# Editing a nanobody against a UTRA domain-containing protein

The target is a UTRA domain-containing protein from Pseudonocardiaceae, and the sequence used here may be one domain of it.

Target sequence: MLTVHQVRLRHEDELMAIPEVVAVTEHENAEMPLIRVFITGRPQRARIPAVLDGYPVEVLIRRKRPF

Starting nanobody: QVQLQESGGGLVQAGGSLTLSCAVSGLTNNSYTMGWFRQAPGKEREFVAAISWLVGSTYYTDSVKGRFTISRDNAKNTVFLQMNSLKPEDTAVYYCAAFQGNLDDDEFLEDDFDYWGQGTQVTVSS

Predicted starting complex, target first:
Amino acid sequence: MLTVHQVRLRHEDELMAIPEVVAVTEHENAEMPLIRVFITGRPQRARIPAVLDGYPVEVLIRRKRPF
Amino acid sequence: QVQLQESGGGLVQAGGSLTLSCAVSGLTNNSYTMGWFRQAPGKEREFVAAISWLVGSTYYTDSVKGRFTISRDNAKNTVFLQMNSLKPEDTAVYYCAAFQGNLDDDEFLEDDFDYWGQGTQVTVSS
């Protein structure tokens, strides 16, 4: 059985190759382990998978802050 | 596409309670944020509450904390806003809203939401 950490390592490079993706992390929640994918822009354009190896994927939009 | 329809608005006395519902259809996956906004006469539309459809994390504007509860039932495709201890200043049209994804911060602005219901009137009499 793959842990959420192992799944993140397995998929991180392909996710980071998507232009909108700026970070990929895992979240160890006892009730719902999940992969977090941080993007700029809109999720519809990035086409991030909803599930990876049985773990849910949460897409978070990272806003640019003014300098 | 994503469609939202509010119900449950009405007239209620101050101190009373009311539950708003929002019927949701057209979601393409579970990674959406659902929210409630409200607009009082002569005012800009303001954020009230949000919930992550996937995770269930909740967020509230300060003026409603402890009085309002947002929830969702994924099986019934419904978002709820339980409003307790209602005050006259809660009088507004309440809108259900949604966008795909979540925010990396907790500052939910009107422009973050792509989909809107038509609104339901809540009137709190003194």

The site centers on the target strand from P56 to I61, which mixes hydrophobic side chains with acidic E58. Nearby, target loops present basic R42, R62 and R63, and a helix presents P43 and Q44. The nanobody engages the site mainly through CDR3.

Numbering is sequential along each chain, and edited residues always belong to the binder. All structures and binding outcomes here are computed predictions, not experimental measurements. Each candidate is built on and compared with the current lead, initially the starting nanobody.

## S31D/N102D/L109R

Binder S31 in CDR1 hydrogen-bonds to the target's V59 backbone. In CDR3, N102 pairs backbone to backbone with target V59 and I61, and L109 grazes target R63. This candidate greatly underperforms in silico. No reliable pose emerges, so contacts cannot explain the loss.

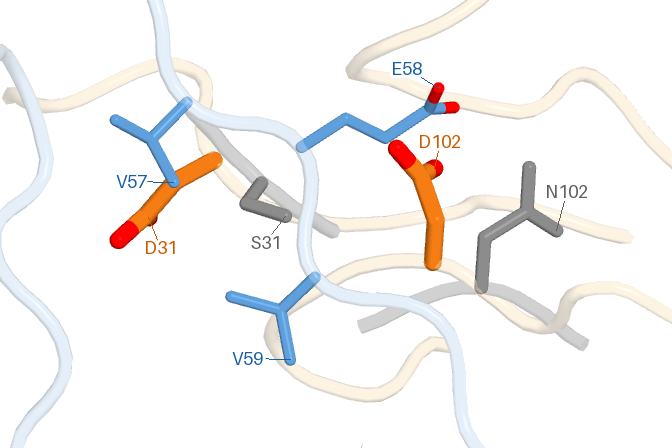
N102D and S31D, overlaid on the earlier pose near target V57, E58 and V59, with old side chains gray, new ones orange and target residues blue. In every panel, a dashed line is a polar contact in that particular model; a bond that most other predictions lack is treated as absent in the text.

## G101R/N102Y/D105G

Beside the strand-pairing N102, binder G101 lightly touches target P43 and V59, while D105 forms a salt bridge with target R63. The modelled interaction gets much weaker. The pose is uncertain, but two bulky replacements may crowd the strand.

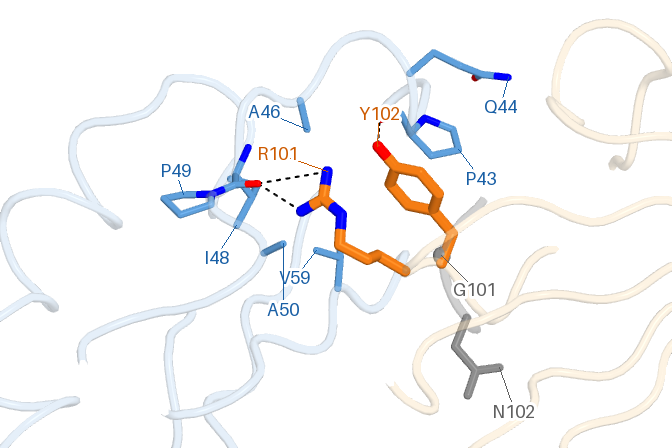
N102Y and G101R, with target residues including P43, A50 and V59.

## S52E/D112G/Y115W

Binder S52 in CDR2 grazes target E58, D112 pairs with target R63, and Y115 brushes target Q44. The result is a far weaker modelled interaction. E52 puts negative charge beside target E58, and G112 trades the salt bridge for a backbone hydrogen bond to target R42. Either could be costly; W115 remains peripheral.

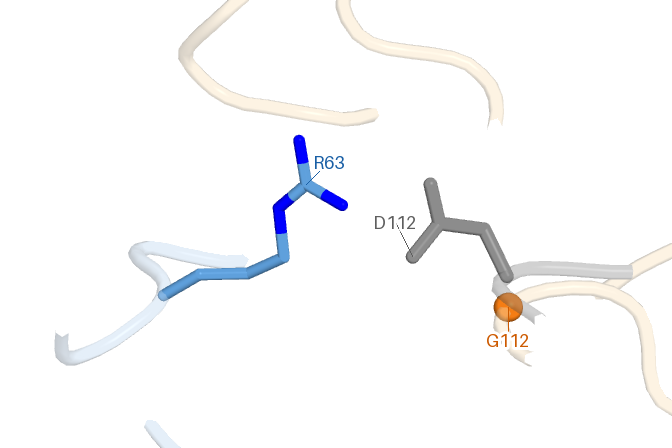
D112G and target R63.

## S31N/Q100N/N102V

Binder S31 and N102 hold the target strand, and Q100 in CDR3 rests against target P43. The combination underperforms in silico. The strand hydrogen bonds survive and all three replacements add packing, so the cause is unclear, though losing the polar side chain at 102 may matter.

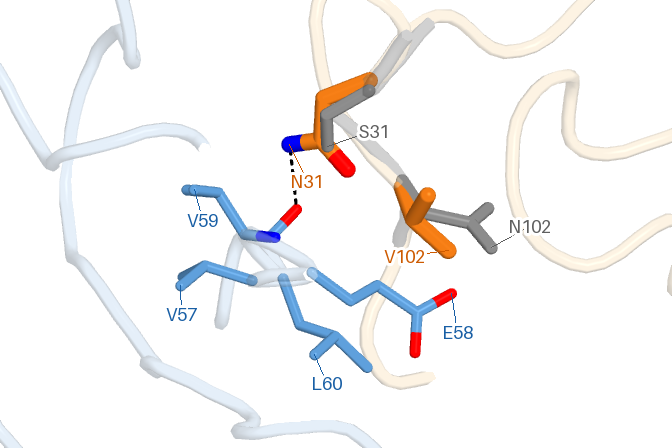
N102V and S31N along target V57 to L60.

## L54K/D112Q/D114G

Binder L54 in CDR2 lies against target M32, P56 and E58, while D112 and D114 form salt bridges with target R63 and R42, respectively. The modelled interaction weakens sharply, leaving no dependable pose. Removing a hydrophobic contact and two complementary charges together may be too disruptive.

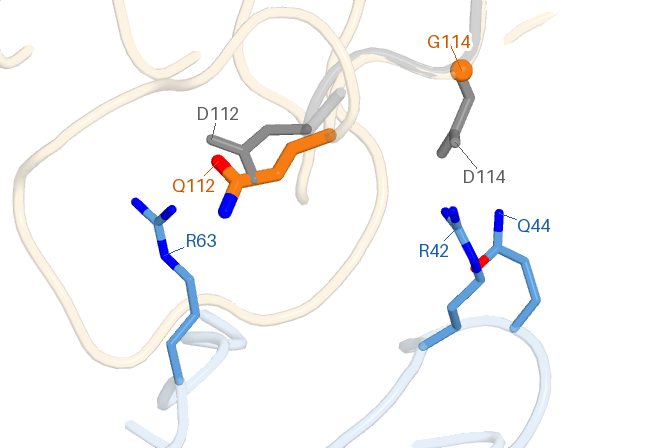
D112Q and D114G, overlaid on the earlier pose with target R42, Q44 and R63.

## E107I

Binder E107 in CDR3 makes a backbone hydrogen bond to target R63. The modelled interaction is essentially unchanged, and the edit is not kept. I107 bonds to target R65 instead, and binder D105 loses its salt bridge, suggesting that neither acid is essential.

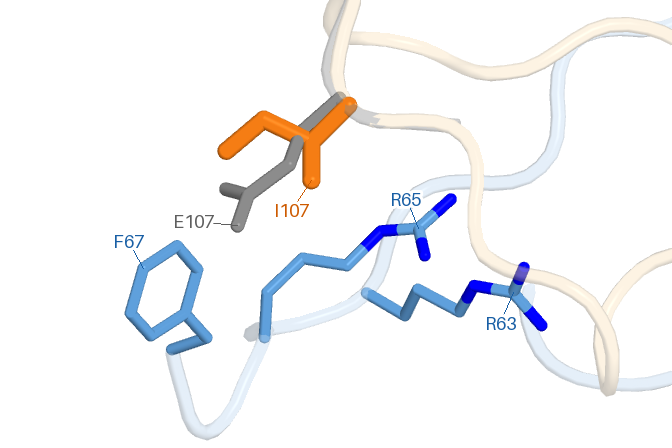
E107I with target R63, R65 and F67.

## L109R

Binder L109 makes only glancing contact with target R63. This candidate outperforms the start in silico and becomes the current lead. R109 sits near the like charge of target R63, which would ordinarily be repulsive, so the contacts do not explain the gain.

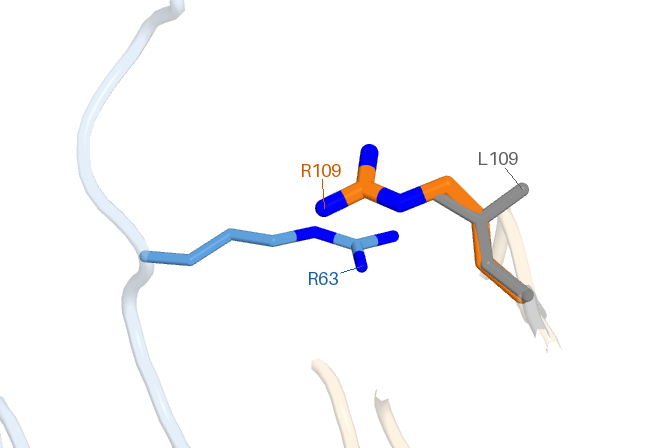
L109R beside target R63.

## G101F/D105S/D114Q

Binder G101 skims target P43 and V59, while D105 and D114 pair with target R63 and R42. The modelled interaction gets weaker. F101 nestles among target I39, P43, A46, V59 and I61, but both salt bridges and the packing of binder Q100 disappear. These losses may outweigh the hydrophobic gain.

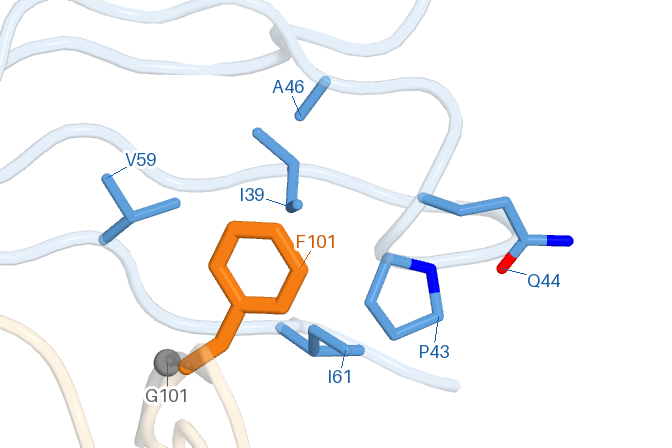
G101F among target I39, P43, Q44, A46, V59 and I61.

## D114N

Binder D114 forms a salt bridge with target R42. Its neutral counterpart underperforms in silico. N114 only brushes target R42 and Q44. Because the two side chains are similar in shape, the lost charge is the likely cause in this background.

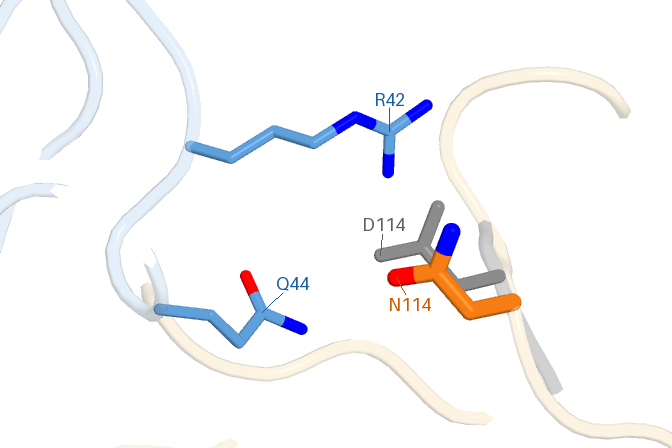
D114N with target R42 and Q44.

## N29S/L103W/D104Q

Binder N29 grazes target A50, and L103 skims target L60, I61 and R63. D104 in CDR3 contacts target F38 and forms a salt bridge with target R62. In silico, the candidate underperforms by a wide margin and has no trustworthy pose. Lost charge or added bulk could be responsible.

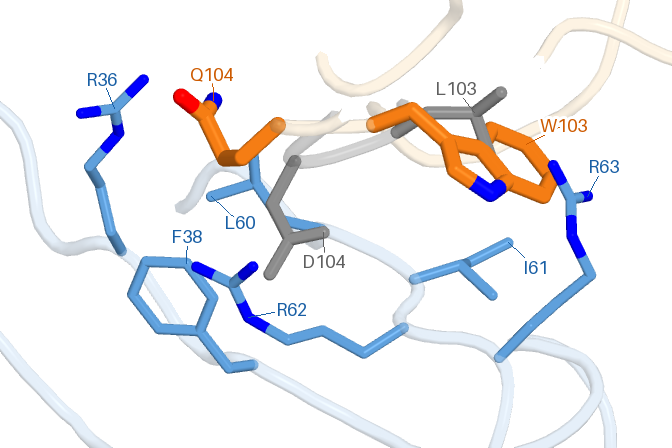
D104Q and L103W, with target residues including F38, R62 and R63.

## N102I

In the current lead, N102 supplements its backbone pairing with a hydrogen bond to target E58. Isoleucine makes the modelled interaction weaker. I102 keeps the pairing and touches target L60, but this packing apparently cannot replace the polar contact.

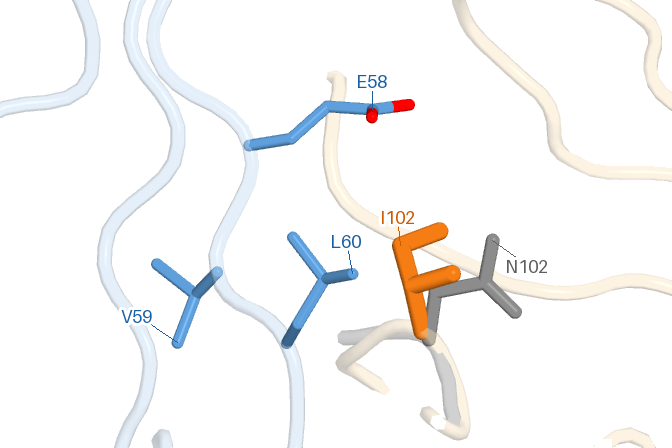
N102I against target E58, V59 and L60.

## S31N/D105A/R109Y

Binder S31 bonds to the target's V59 backbone, D105 pairs with target R63, and R109 lies near that same arginine. The modelled interaction gets stronger, and all three edits carry forward. N31 bonds to the backbones of target V57 and V59, while Y109 leans on target R63 without charge repulsion. These changes may offset the salt bridge lost at A105, although no edit is isolated.

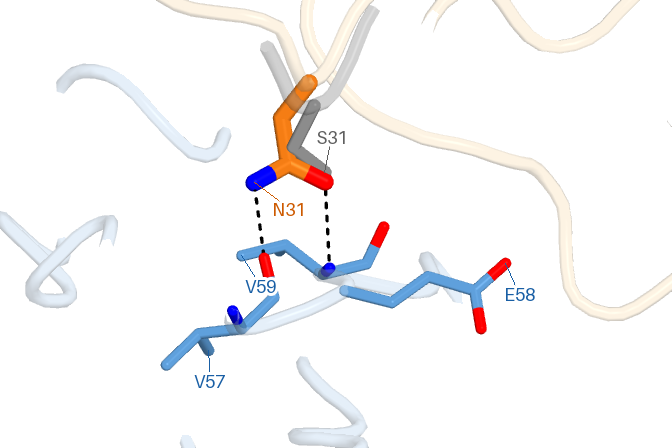
S31N beside target V57, E58 and V59.

## N102V

Binder N102 now adds a side-chain hydrogen bond to the target's V59 backbone alongside its strand pairing. With valine, the design heavily underperforms in silico. V102 keeps the pairing and contacts target E58 and L60, but the extra bond vanishes and binder N31 loses its hold on target V59. A branched, nonpolar residue may unsettle this shared network.

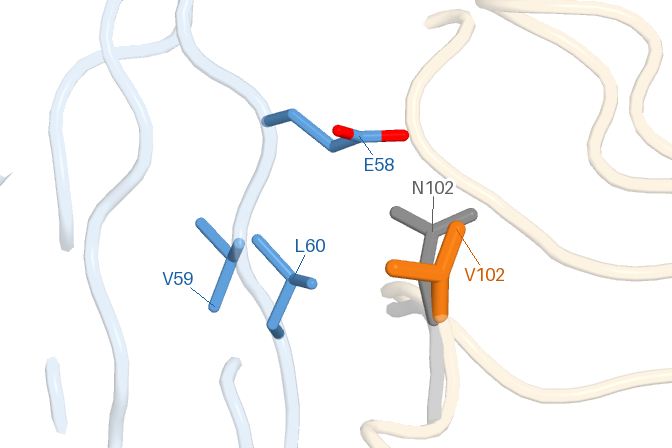
N102V with target E58, V59 and L60.

## N102M/D104Q/Y109D

Binder N102 and D104 pair with the target strand, D104 also forms a salt bridge with target R62, and Y109 rests on target R63. The modelled interaction weakens. D109 gains a salt bridge to target R63, but the pose shifts: Q104 now pairs with target V59 and I61, and binder N31 loses its strand bonds. The new charge pair seems insufficient to offset this slippage.

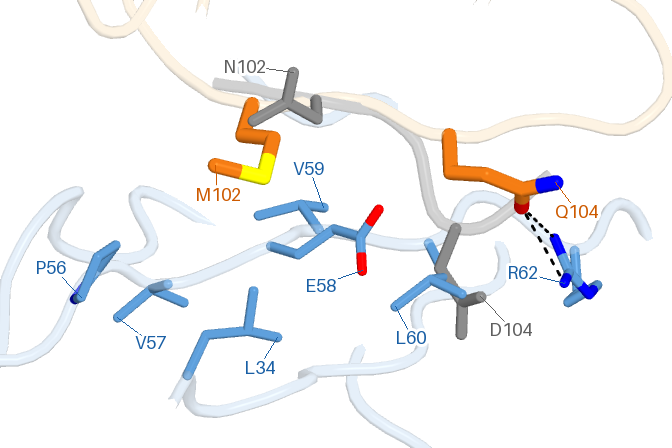
D104Q and N102M near target P56 to L60 and R62, with the old binder overlaid on the new pose.

## G101R

Binder G101 lies in light contact with target P43, V59 and I61. This single edit leaves the modelled interaction far weaker. R101 reaches the target's I48 backbone and touches its P49, A50 and V59, while the pose moves and binder N31 loses its strand bonds. Arginine probably cannot fit without displacing the nanobody.

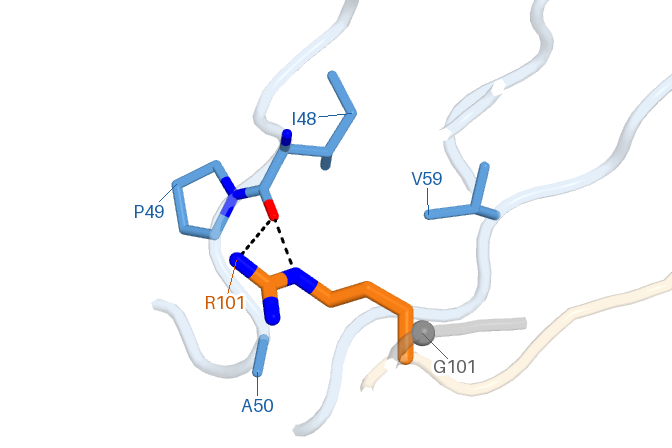
G101R near target I48, P49, A50 and V59, with the old binder overlaid on the new pose.

## N102A

Binder N102 engages the target strand through both backbone and side chain. The alanine candidate underperforms in silico. Backbone pairing persists, but the side-chain bond is gone and binder N31 again releases target V59. Small size alone appears insufficient here.

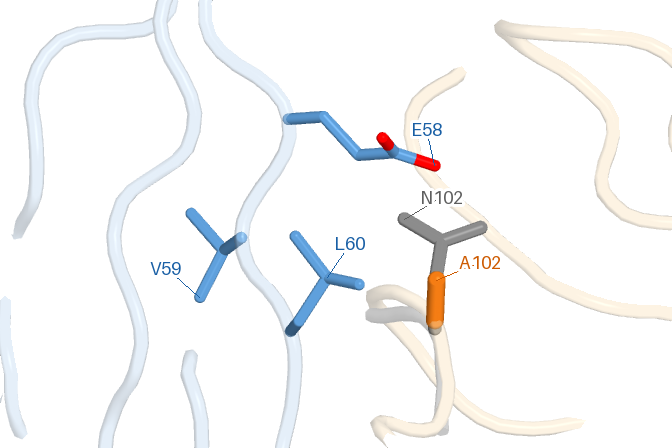
N102A beside target E58, V59 and L60.

## N102S/Y109R/D114T

Binder N102 bonds to target V59 and I61, Y109 contacts target R63, and D114 pairs with target R42. The candidate outperforms the current lead in silico and replaces it. S102 preserves the backbone pairing, hydrogen-bonds to target E58 and touches target L60. R109 lies against target R63, while T114 scarcely reaches target R42. Serine's compact hydroxyl group may help compensate for the lost salt bridge, but the three contributions cannot be separated.

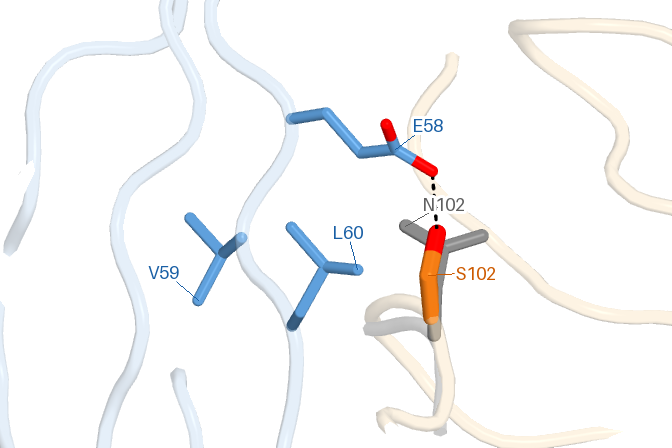
N102S with target E58, V59 and L60.

## S31N/N102S/D105A/L109R/D114T

These accumulated edits define the best design overall, whose modelled interaction is far stronger than that of the start.

Final sequence: QVQLQESGGGLVQAGGSLTLSCAVSGLTNNNYTMGWFRQAPGKEREFVAAISWLVGSTYYTDSVKGRFTISRDNAKNTVFLQMNSLKPEDTAVYYCAAFQGSLDADEFREDDFTYWGQGTQVTVSS

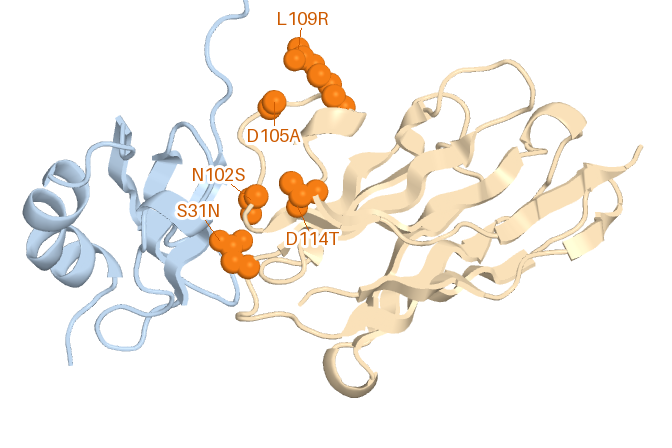
The whole final complex, with the target pale blue, the binder pale orange and side chains that differ from the start as orange spheres.

## What this target wants from a binder

The predictions favor a CDR3 whose backbone pairs with target V59 and I61 through binder positions 102 and 104. They prefer a compact, neutral, hydrogen-bonding side chain at 102, either asparagine or serine, with the same kind at 31 reaching the target strand.

Around this core, the best model keeps hydrophobic L54 against target M32, F99 against target I61, and polar Q100 against target P43 and Q44. Binder acids D104 and D112 meet target R62 and R63, although neither is tested alone. Charge matching is an incomplete guide: arginine is favored over leucine at 109, and the acids at 105 and 114 can be lost in favorable combinations, even though D114N alone is predicted to weaken binding.

The predictions argue against bulky residues at 101, nonpolar residues at 102, and new contacts gained at the cost of shifting the binder along the target strand.